Mutating a minibinder against a DUF3846 domain protein

A helical tyrosine, with its broad ring and polar tip, was the most distinctive residue of this site on a DUF3846 domain-containing protein from Alphaproteobacteria. All structures and binding outcomes here were computed, not measured.

Target sequence: MGDRVSVTITIGGILAAARTDDFVAVVQAARLTTEWDGEPFDNTQFPDDGPLRLYAQGVRNGEIPDVEDFCCANDLPFVRWSGGASGAFAPEIVIWTGQGERHSFGADEDGAIVMSADEARDLGSYEAISKHFQDGTYEPPAFQVAS

Starting binder: MTKEEQRKADKKAMRAFLKALKEKKKELGIKKPEELPDATFEELIKLLKDQGMKVITEKQFEEIFEEAFAN

Structure prediction before any mutation:
Amino acid sequence: MGDRVSVTITIGGILAAARTDDFVAVVQAARLTTEWDGEPFDNTQFPDDGPLRLYAQGVRNGEIPDVEDFCCANDLPFVRWSGGASGAFAPEIVIWTGQGERHSFGADEDGAIVMSADEARDLGSYEAISKHFQDGTYEPPAFQVAS
Amino acid sequence: MTKEEQRKADKKAMRAFLKALKEKKKELGIKKPEELPDATFEELIKLLKDQGMKVITEKQFEEIFEEAFAN
Repeated sequence: MGDRVSVTITIGGILAAARTDDFVAVVQAARLTTEWDGEPFDNTQFPDDGPLRLYAQGVRNGEIPDVEDFCCANDLPFVRWSGGASGAFAPEIVIWTGQGERHSFGADEDGAIVMSADEARDLGSYEAISKHFQDGTYEPPAFQVAS
Repeated sequence: MTKEEQRKADKKAMRAFLKALKEKKKELGIKKPEELPDATFEELIKLLKDQGMKVITEKQFEEIFEEAFAN
């Protein structure tokens, strides 16, 4: 039950070679692929350059907790976007920079960050709002598998 | 409300915000957006809410403040 929406996640950092099979399994279980409606993820699809970009449609409530938890447990920074479901929840971006807590940002359906008026009031200043938008532009480093 | 109706409402809200921001800039004699007092900023955000605007994009935020402080 619950609404099904699109999700993207961009993952960076260094994956230990010993963790590769488990990473592939968790990505497959979330039905994330390297392009919209793509083939199941496997170990031949790691990027040559840049971060790993993954896509899924029909994700319940836009949640991919096993992938995000794996990334946090294995020091893999990420940016996840999930689409909104009208009347239920708004699009969202979640960022983990490799340390500290995950940080959530309101988003639109194009993956751009938006801010509610209540959030702007709570931030309270030009500087705080500017920092919020800047933090939301985080890009993960290149994804690599350690040799 | 349709997407077009929301866009028109947002445009109206942003024009009202820009007008109020320019008036406060002149009234308070400030030159940089960082100089806006917290209370004044709160008034300006309340104006957006009163005009029915629910969200602000980064582009809208940047453009309005650039325009207000261009002079």

The binder had 71 residues, so every residue numbered above 100 belongs to the target, including that tyrosine, Y126. Each variant was built on the best design so far, the current lead, and its mutations were kept only if it improved on that lead.

For K54I+V55Q, computed binding was about unaltered, and the starting design remained the lead. In the loop before helix 3, I54 only grazed A117, to which K54 had made a backbone hydrogen bond. Q55 kept valine's contact with V114 but lost M115. Both lost contacts seemed dispensable.

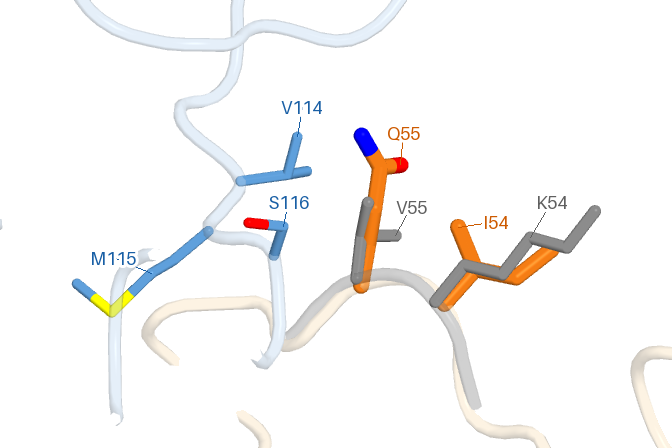
K54I+V55Q, with old side chains in gray, new ones in orange and target residues V114, M115 and S116 in blue. Each close-up shows one of several predicted models, with close polar atoms joined by dashes; the text follows the consensus of the predictions, so the two can differ.

With T57S+E58M, the complex was predicted to be more stable, and this became the current lead. Loop residue 57 only skimmed the target either way. On helix 3, M58 kept glutamate's contact with F133, reached T137 and gained a backbone hydrogen bond to I113. An uncharged side chain plausibly sat better beside the F133 ring, though the mutations were not tested separately.

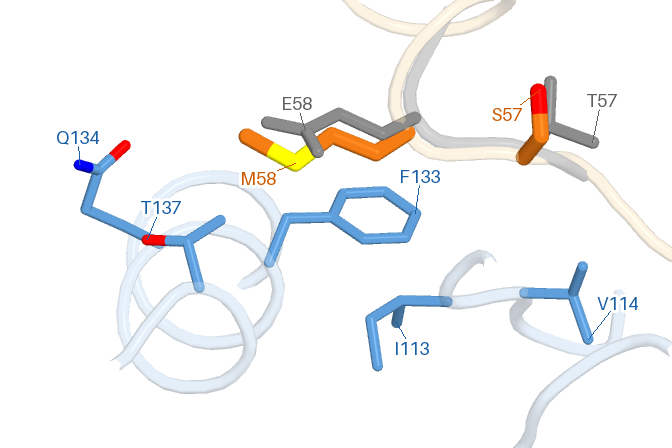
T57S+E58M near target residues I113, V114, F133 and T137.

Given P33V+F65I, the binder was expected to bind far worse. Loop residue 33 and helix 3 residue 65 both still touched Y126, while F41 lost G124. The contacts hardly explained so large a drop, but proline's rigidity or phenylalanine's flat face may have mattered.

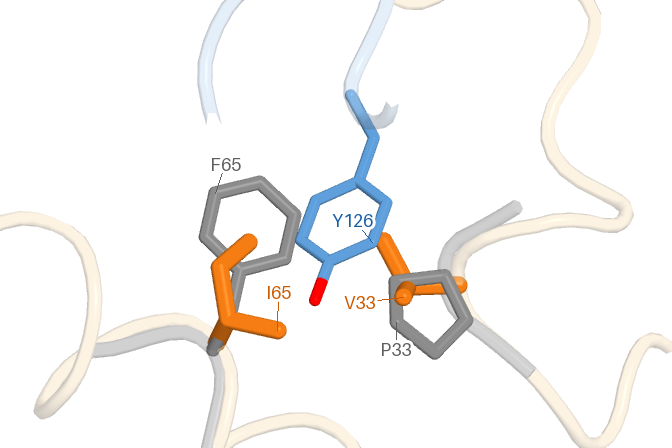
P33V+F65I around target residue Y126.

The V55S+S57F+M58V+F61W variant bound less strongly than the current lead in the prediction. F57 reached D108 and V114, and W61 on helix 3 hydrogen-bonded to S130. However, S55 gave up packing against V114 and M115, I56 lost its packing against M115, and V58 lost T137. That loss of packing may have outweighed the gains.

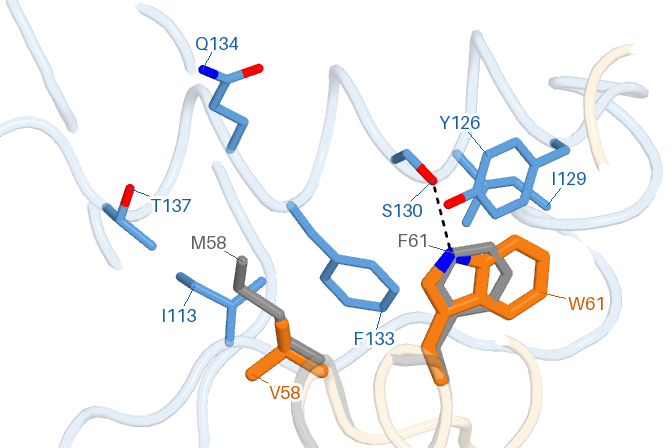
M58V+F61W with target residues including Y126, S130, F133 and T137.

Computed binding for P33Y+E42W was far weaker. Y33 added contact with E127, but on helix 2, W42 merely leaned on R121, with which glutamate had formed a salt bridge. E34 lost Y126, I56 its packing against M115, and M58 its bond to I113, suggesting that the added bulk unsettled the wider interface.

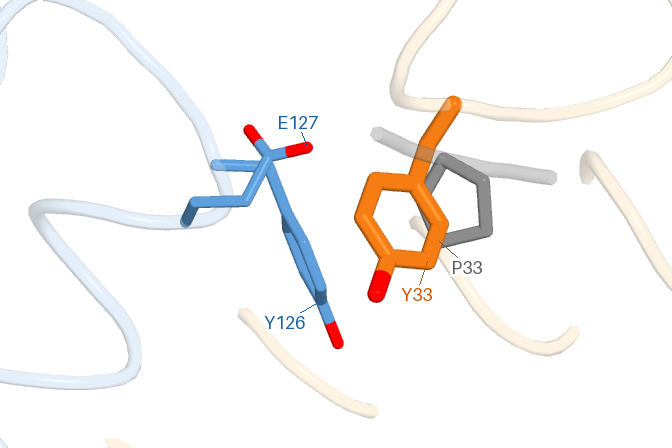
P33Y beside target residues Y126 and E127.

Once the binder acquired I45L+V55L, the modelled complex was about as stable as before. L45 on helix 2 kept A120 and R121 but lost A117, as did K49 and K54. L55 traded M115 for S116, and E42 gained packing against R121. These conservative swaps apparently redistributed contacts without net benefit.

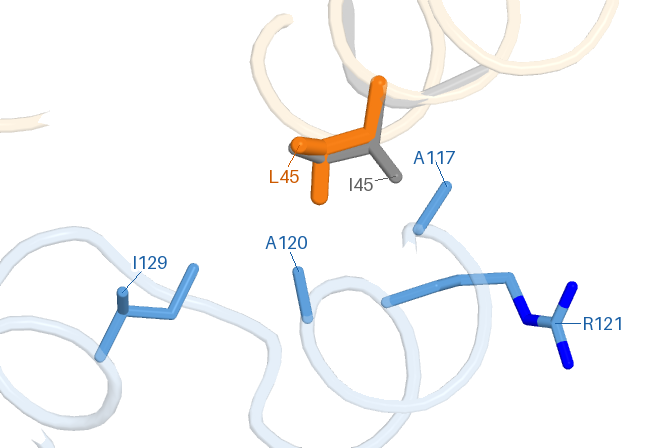
I45L among target residues A117, A120, R121 and I129.

A binder given E42Q+V55L was predicted to bind much as the lead did. Q42 replaced the R121 salt bridge with packing and a hydrogen bond to that arginine's backbone, perhaps an even exchange. L55 again shifted to S116, and I56 lost its packing against M115.

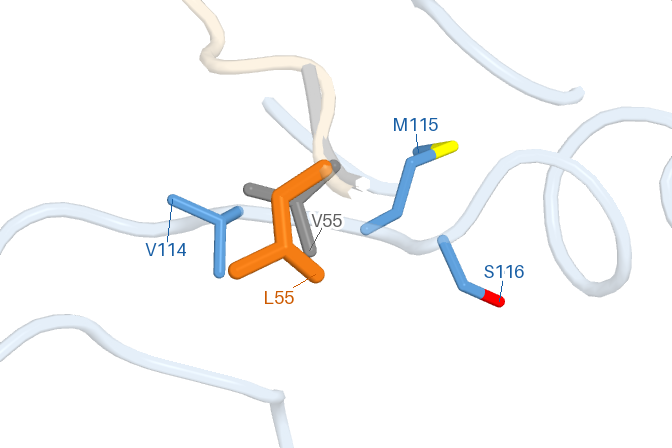
V55L next to target residues V114, M115 and S116.

When P33R+I45W+M58V+F61M was assessed, its predicted binding fell far below the current lead's. The binder could not be placed reliably, so there were no new contacts to read. Removing two rings that had touched Y126, or crowding tryptophan against A117 and A120, could each have contributed.

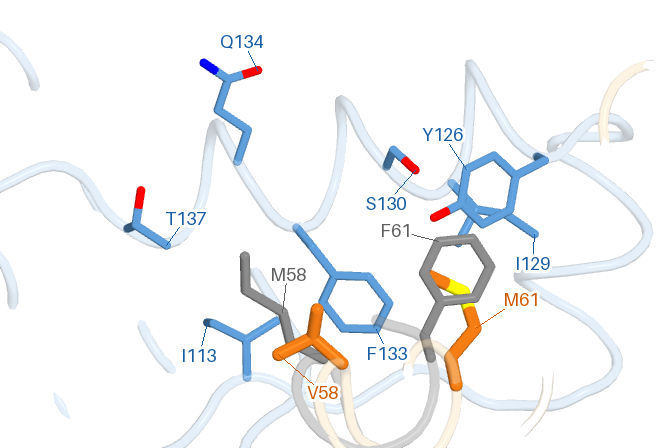
M58V+F61M with target residues including I113, Y126, I129 and F133.

For D38T+F61D, the calculation gave far weaker binding, again without a trustworthy placement. D38 on helix 2 had only brushed G124 and S125, whereas F61 had rested against Y126, I129, S130 and F133. Putting a charge into that largely hydrophobic patch was the likelier cause.

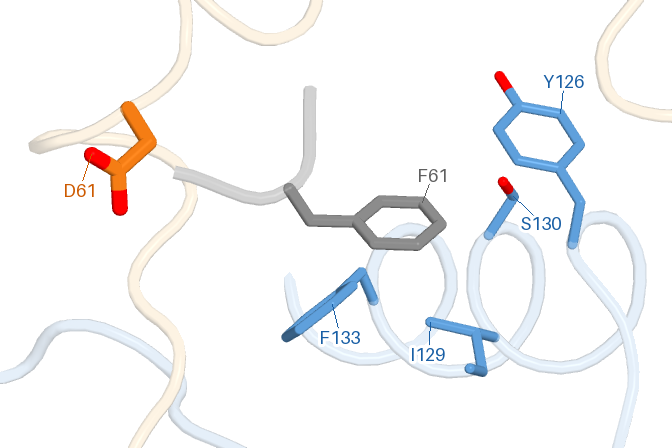
F61D laid onto the earlier design's pose, with target residues Y126, I129, S130 and F133.

With F41L+K46Q on helix 2, the complex was predicted to be more stable, making this the current lead. L41 kept only S125, giving up G124, Y126 and I129, while Q46 grazed R121 where lysine had made no lasting contact. D38 now packed against S125 and E42 against R121, though K54 lost its bond to A117. The helix may have settled better with a smaller residue at 41, less positive charge near R121, or both.

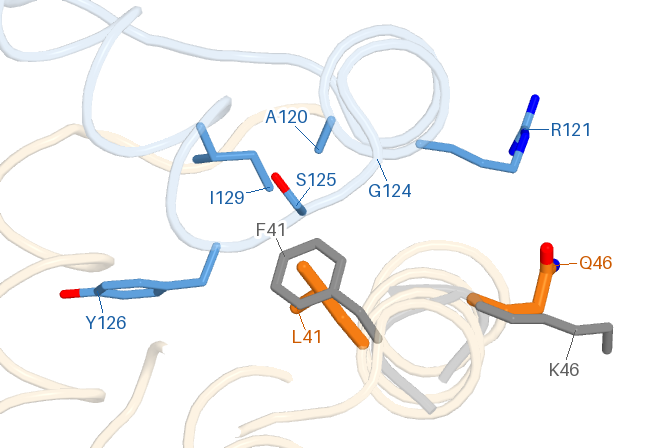
F41L+K46Q with target residues including R121, G124, S125 and Y126.

Given D38N+V55L, the binder was expected to bind about the same. N38 added G124 to the existing S125 contact, and L55 once more exchanged M115 for S116. The charge at 38 appeared unnecessary beside this uncharged target loop.

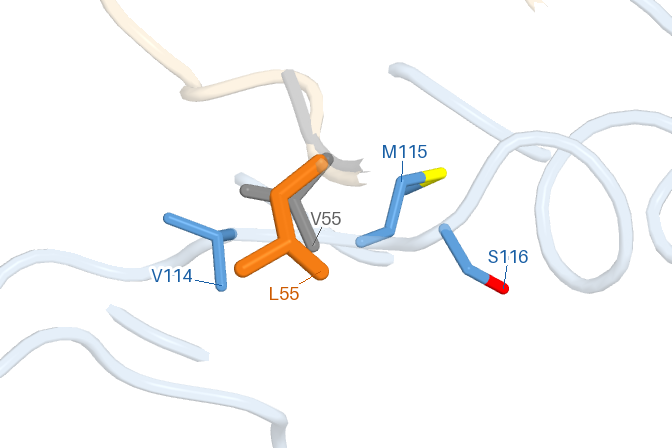
V55L alongside target residues V114, M115 and S116.

The L41I+V55L+S57T+F65D variant was modelled as binding far less strongly than the current lead. I41 and L36 gained Y126, L55 made its usual swap, and T57 remained marginal. D65 still touched Y126 and even hydrogen-bonded to it. Meanwhile D38 lost S125, and E34 left Y126 and sat near the like-charged E127. As with F65I, losing the aromatic ring was a plausible but unisolated cause.

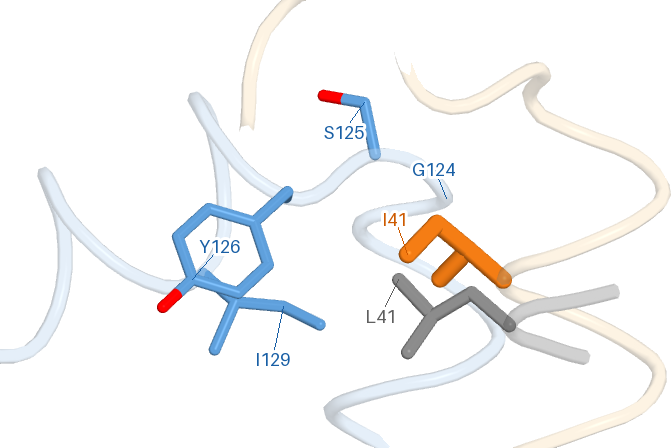
L41I near target residues G124, S125, Y126 and I129.

Computed binding for E34Y+F61I was much weaker. Loop residue Y34 kept E127 but lost Y126. I61 retained only F133, where phenylalanine had also spanned Y126 and I129, and V55 lost M115. Hydrophobicity alone seemed insufficient at 61, although E34Y may have shared the blame.

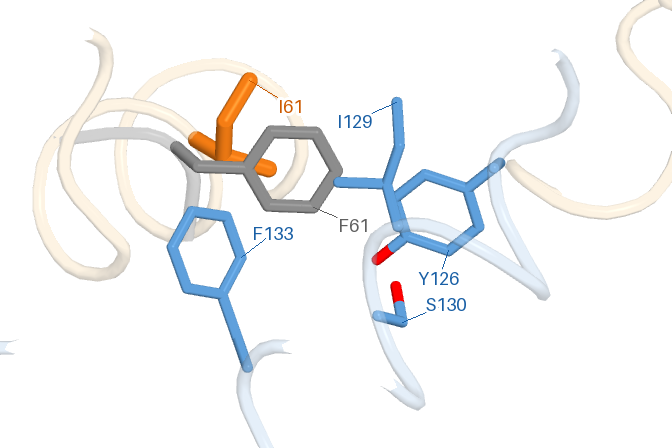
F61I facing target residues Y126, I129, S130 and F133.

After the binder acquired I45L+M58Q, the predicted complex was about as stable as before. Residues 45 and 49 again lost A117. Q58 lost T137 but kept F133 and the backbone bond to I113, suggesting that another long, uncharged side chain could stand in for methionine.

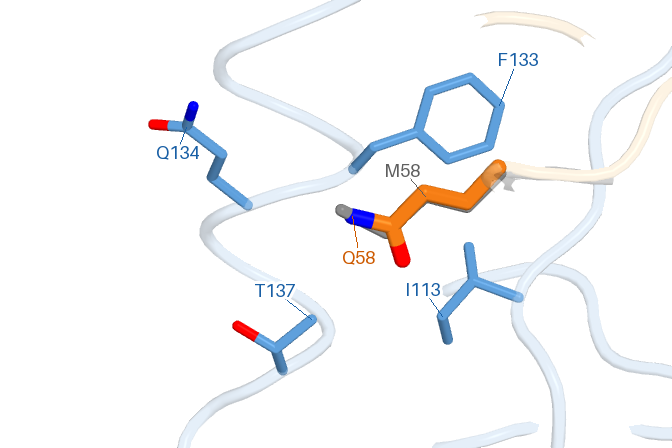
M58Q beside target residues I113, F133, Q134 and T137.

A binder given P33I+D38E+L41F+M58E was expected to bind far worse. I33 still touched Y126, but neighboring E34 no longer did. E38 moved from S125 to G124, F41 regained G124 and I129, and E58 lost T137 and the I113 bond. Reversing two retained mutations while removing the proline offered several possible causes.

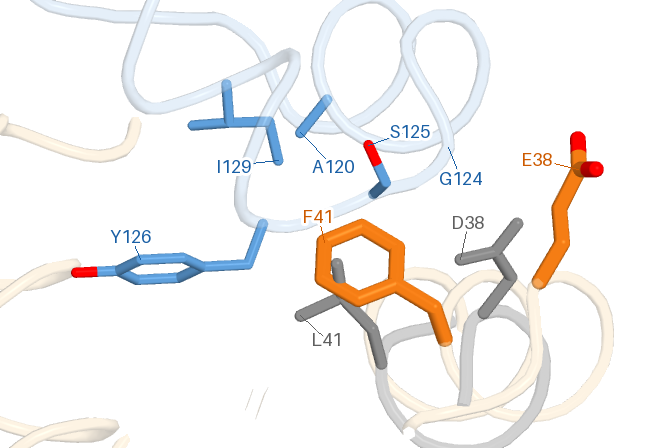
D38E+L41F with target residues including G124, S125 and I129.

The E23A+E42D+I45L+I56F variant was predicted to bind more strongly than the current lead, and replaced it. In the loop, F56 kept isoleucine's packing and backbone bond with M115 while also reaching A120 and F133. D42 formed a salt bridge with R121, L45 added contact with that arginine, and K49 shifted its packing from A117 to D118. Position 23 on helix 1 had no lasting contact either way. The larger ring at 56 plausibly filled spare hydrophobic space, but no variant isolated it.

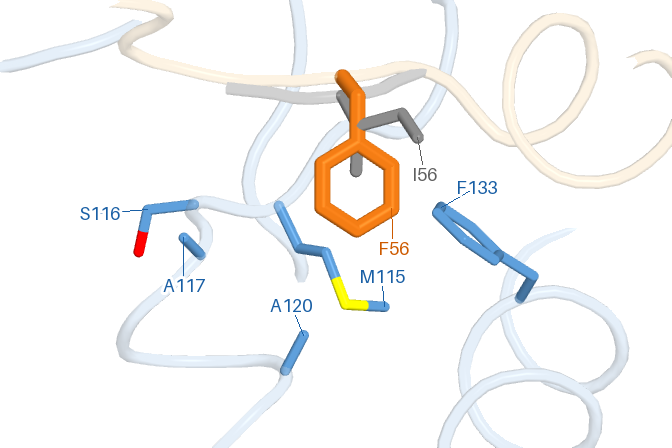
I56F among target residues M115, S116, A117, A120 and F133.

That variant was the best overall, with far better predicted binding than the start. It carried E23A+F41L+E42D+I45L+K46Q+I56F+T57S+E58M.

Final binder: MTKEEQRKADKKAMRAFLKALKAKKKELGIKKPEELPDATLDELLQLLKDQGMKVFSMKQFEEIFEEAFAN

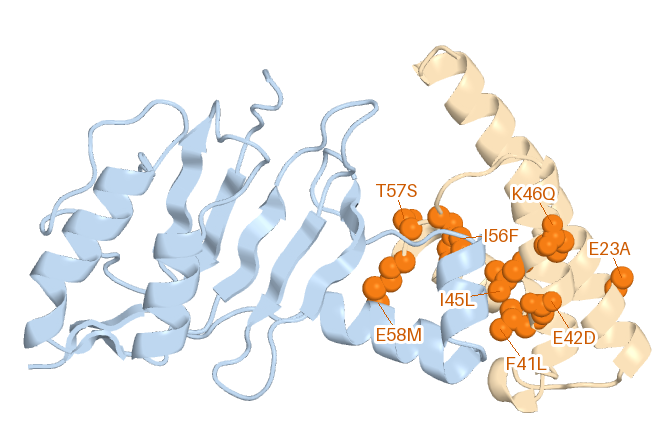
The whole final complex, with the target pale blue, the binder pale orange and side chains that differ from the start as orange spheres.

Overall, the predictions favored a binder with an aromatic center: F61 across Y126, I129 and F133, F65 joining P33 against Y126, and F56 reaching M115, A120 and F133. Backbone hydrogen bonds from 56 to M115 and from 58 to I113 accompanied this packing, with a long, uncharged side chain preferred at 58. Along helix 2, they favored leucine at 41, an aliphatic residue at 45, and acidic or neutral polar residues at 42 and 46 around R121, with K49 paired to D118. Position 55 tolerated leucine or glutamine without evident gain.

The changes to avoid were replacements of P33, F61 or F65, including charged residues against the target's hydrophobic patch. Every variant that altered one of those three was predicted to bind worse, though each also carried other mutations.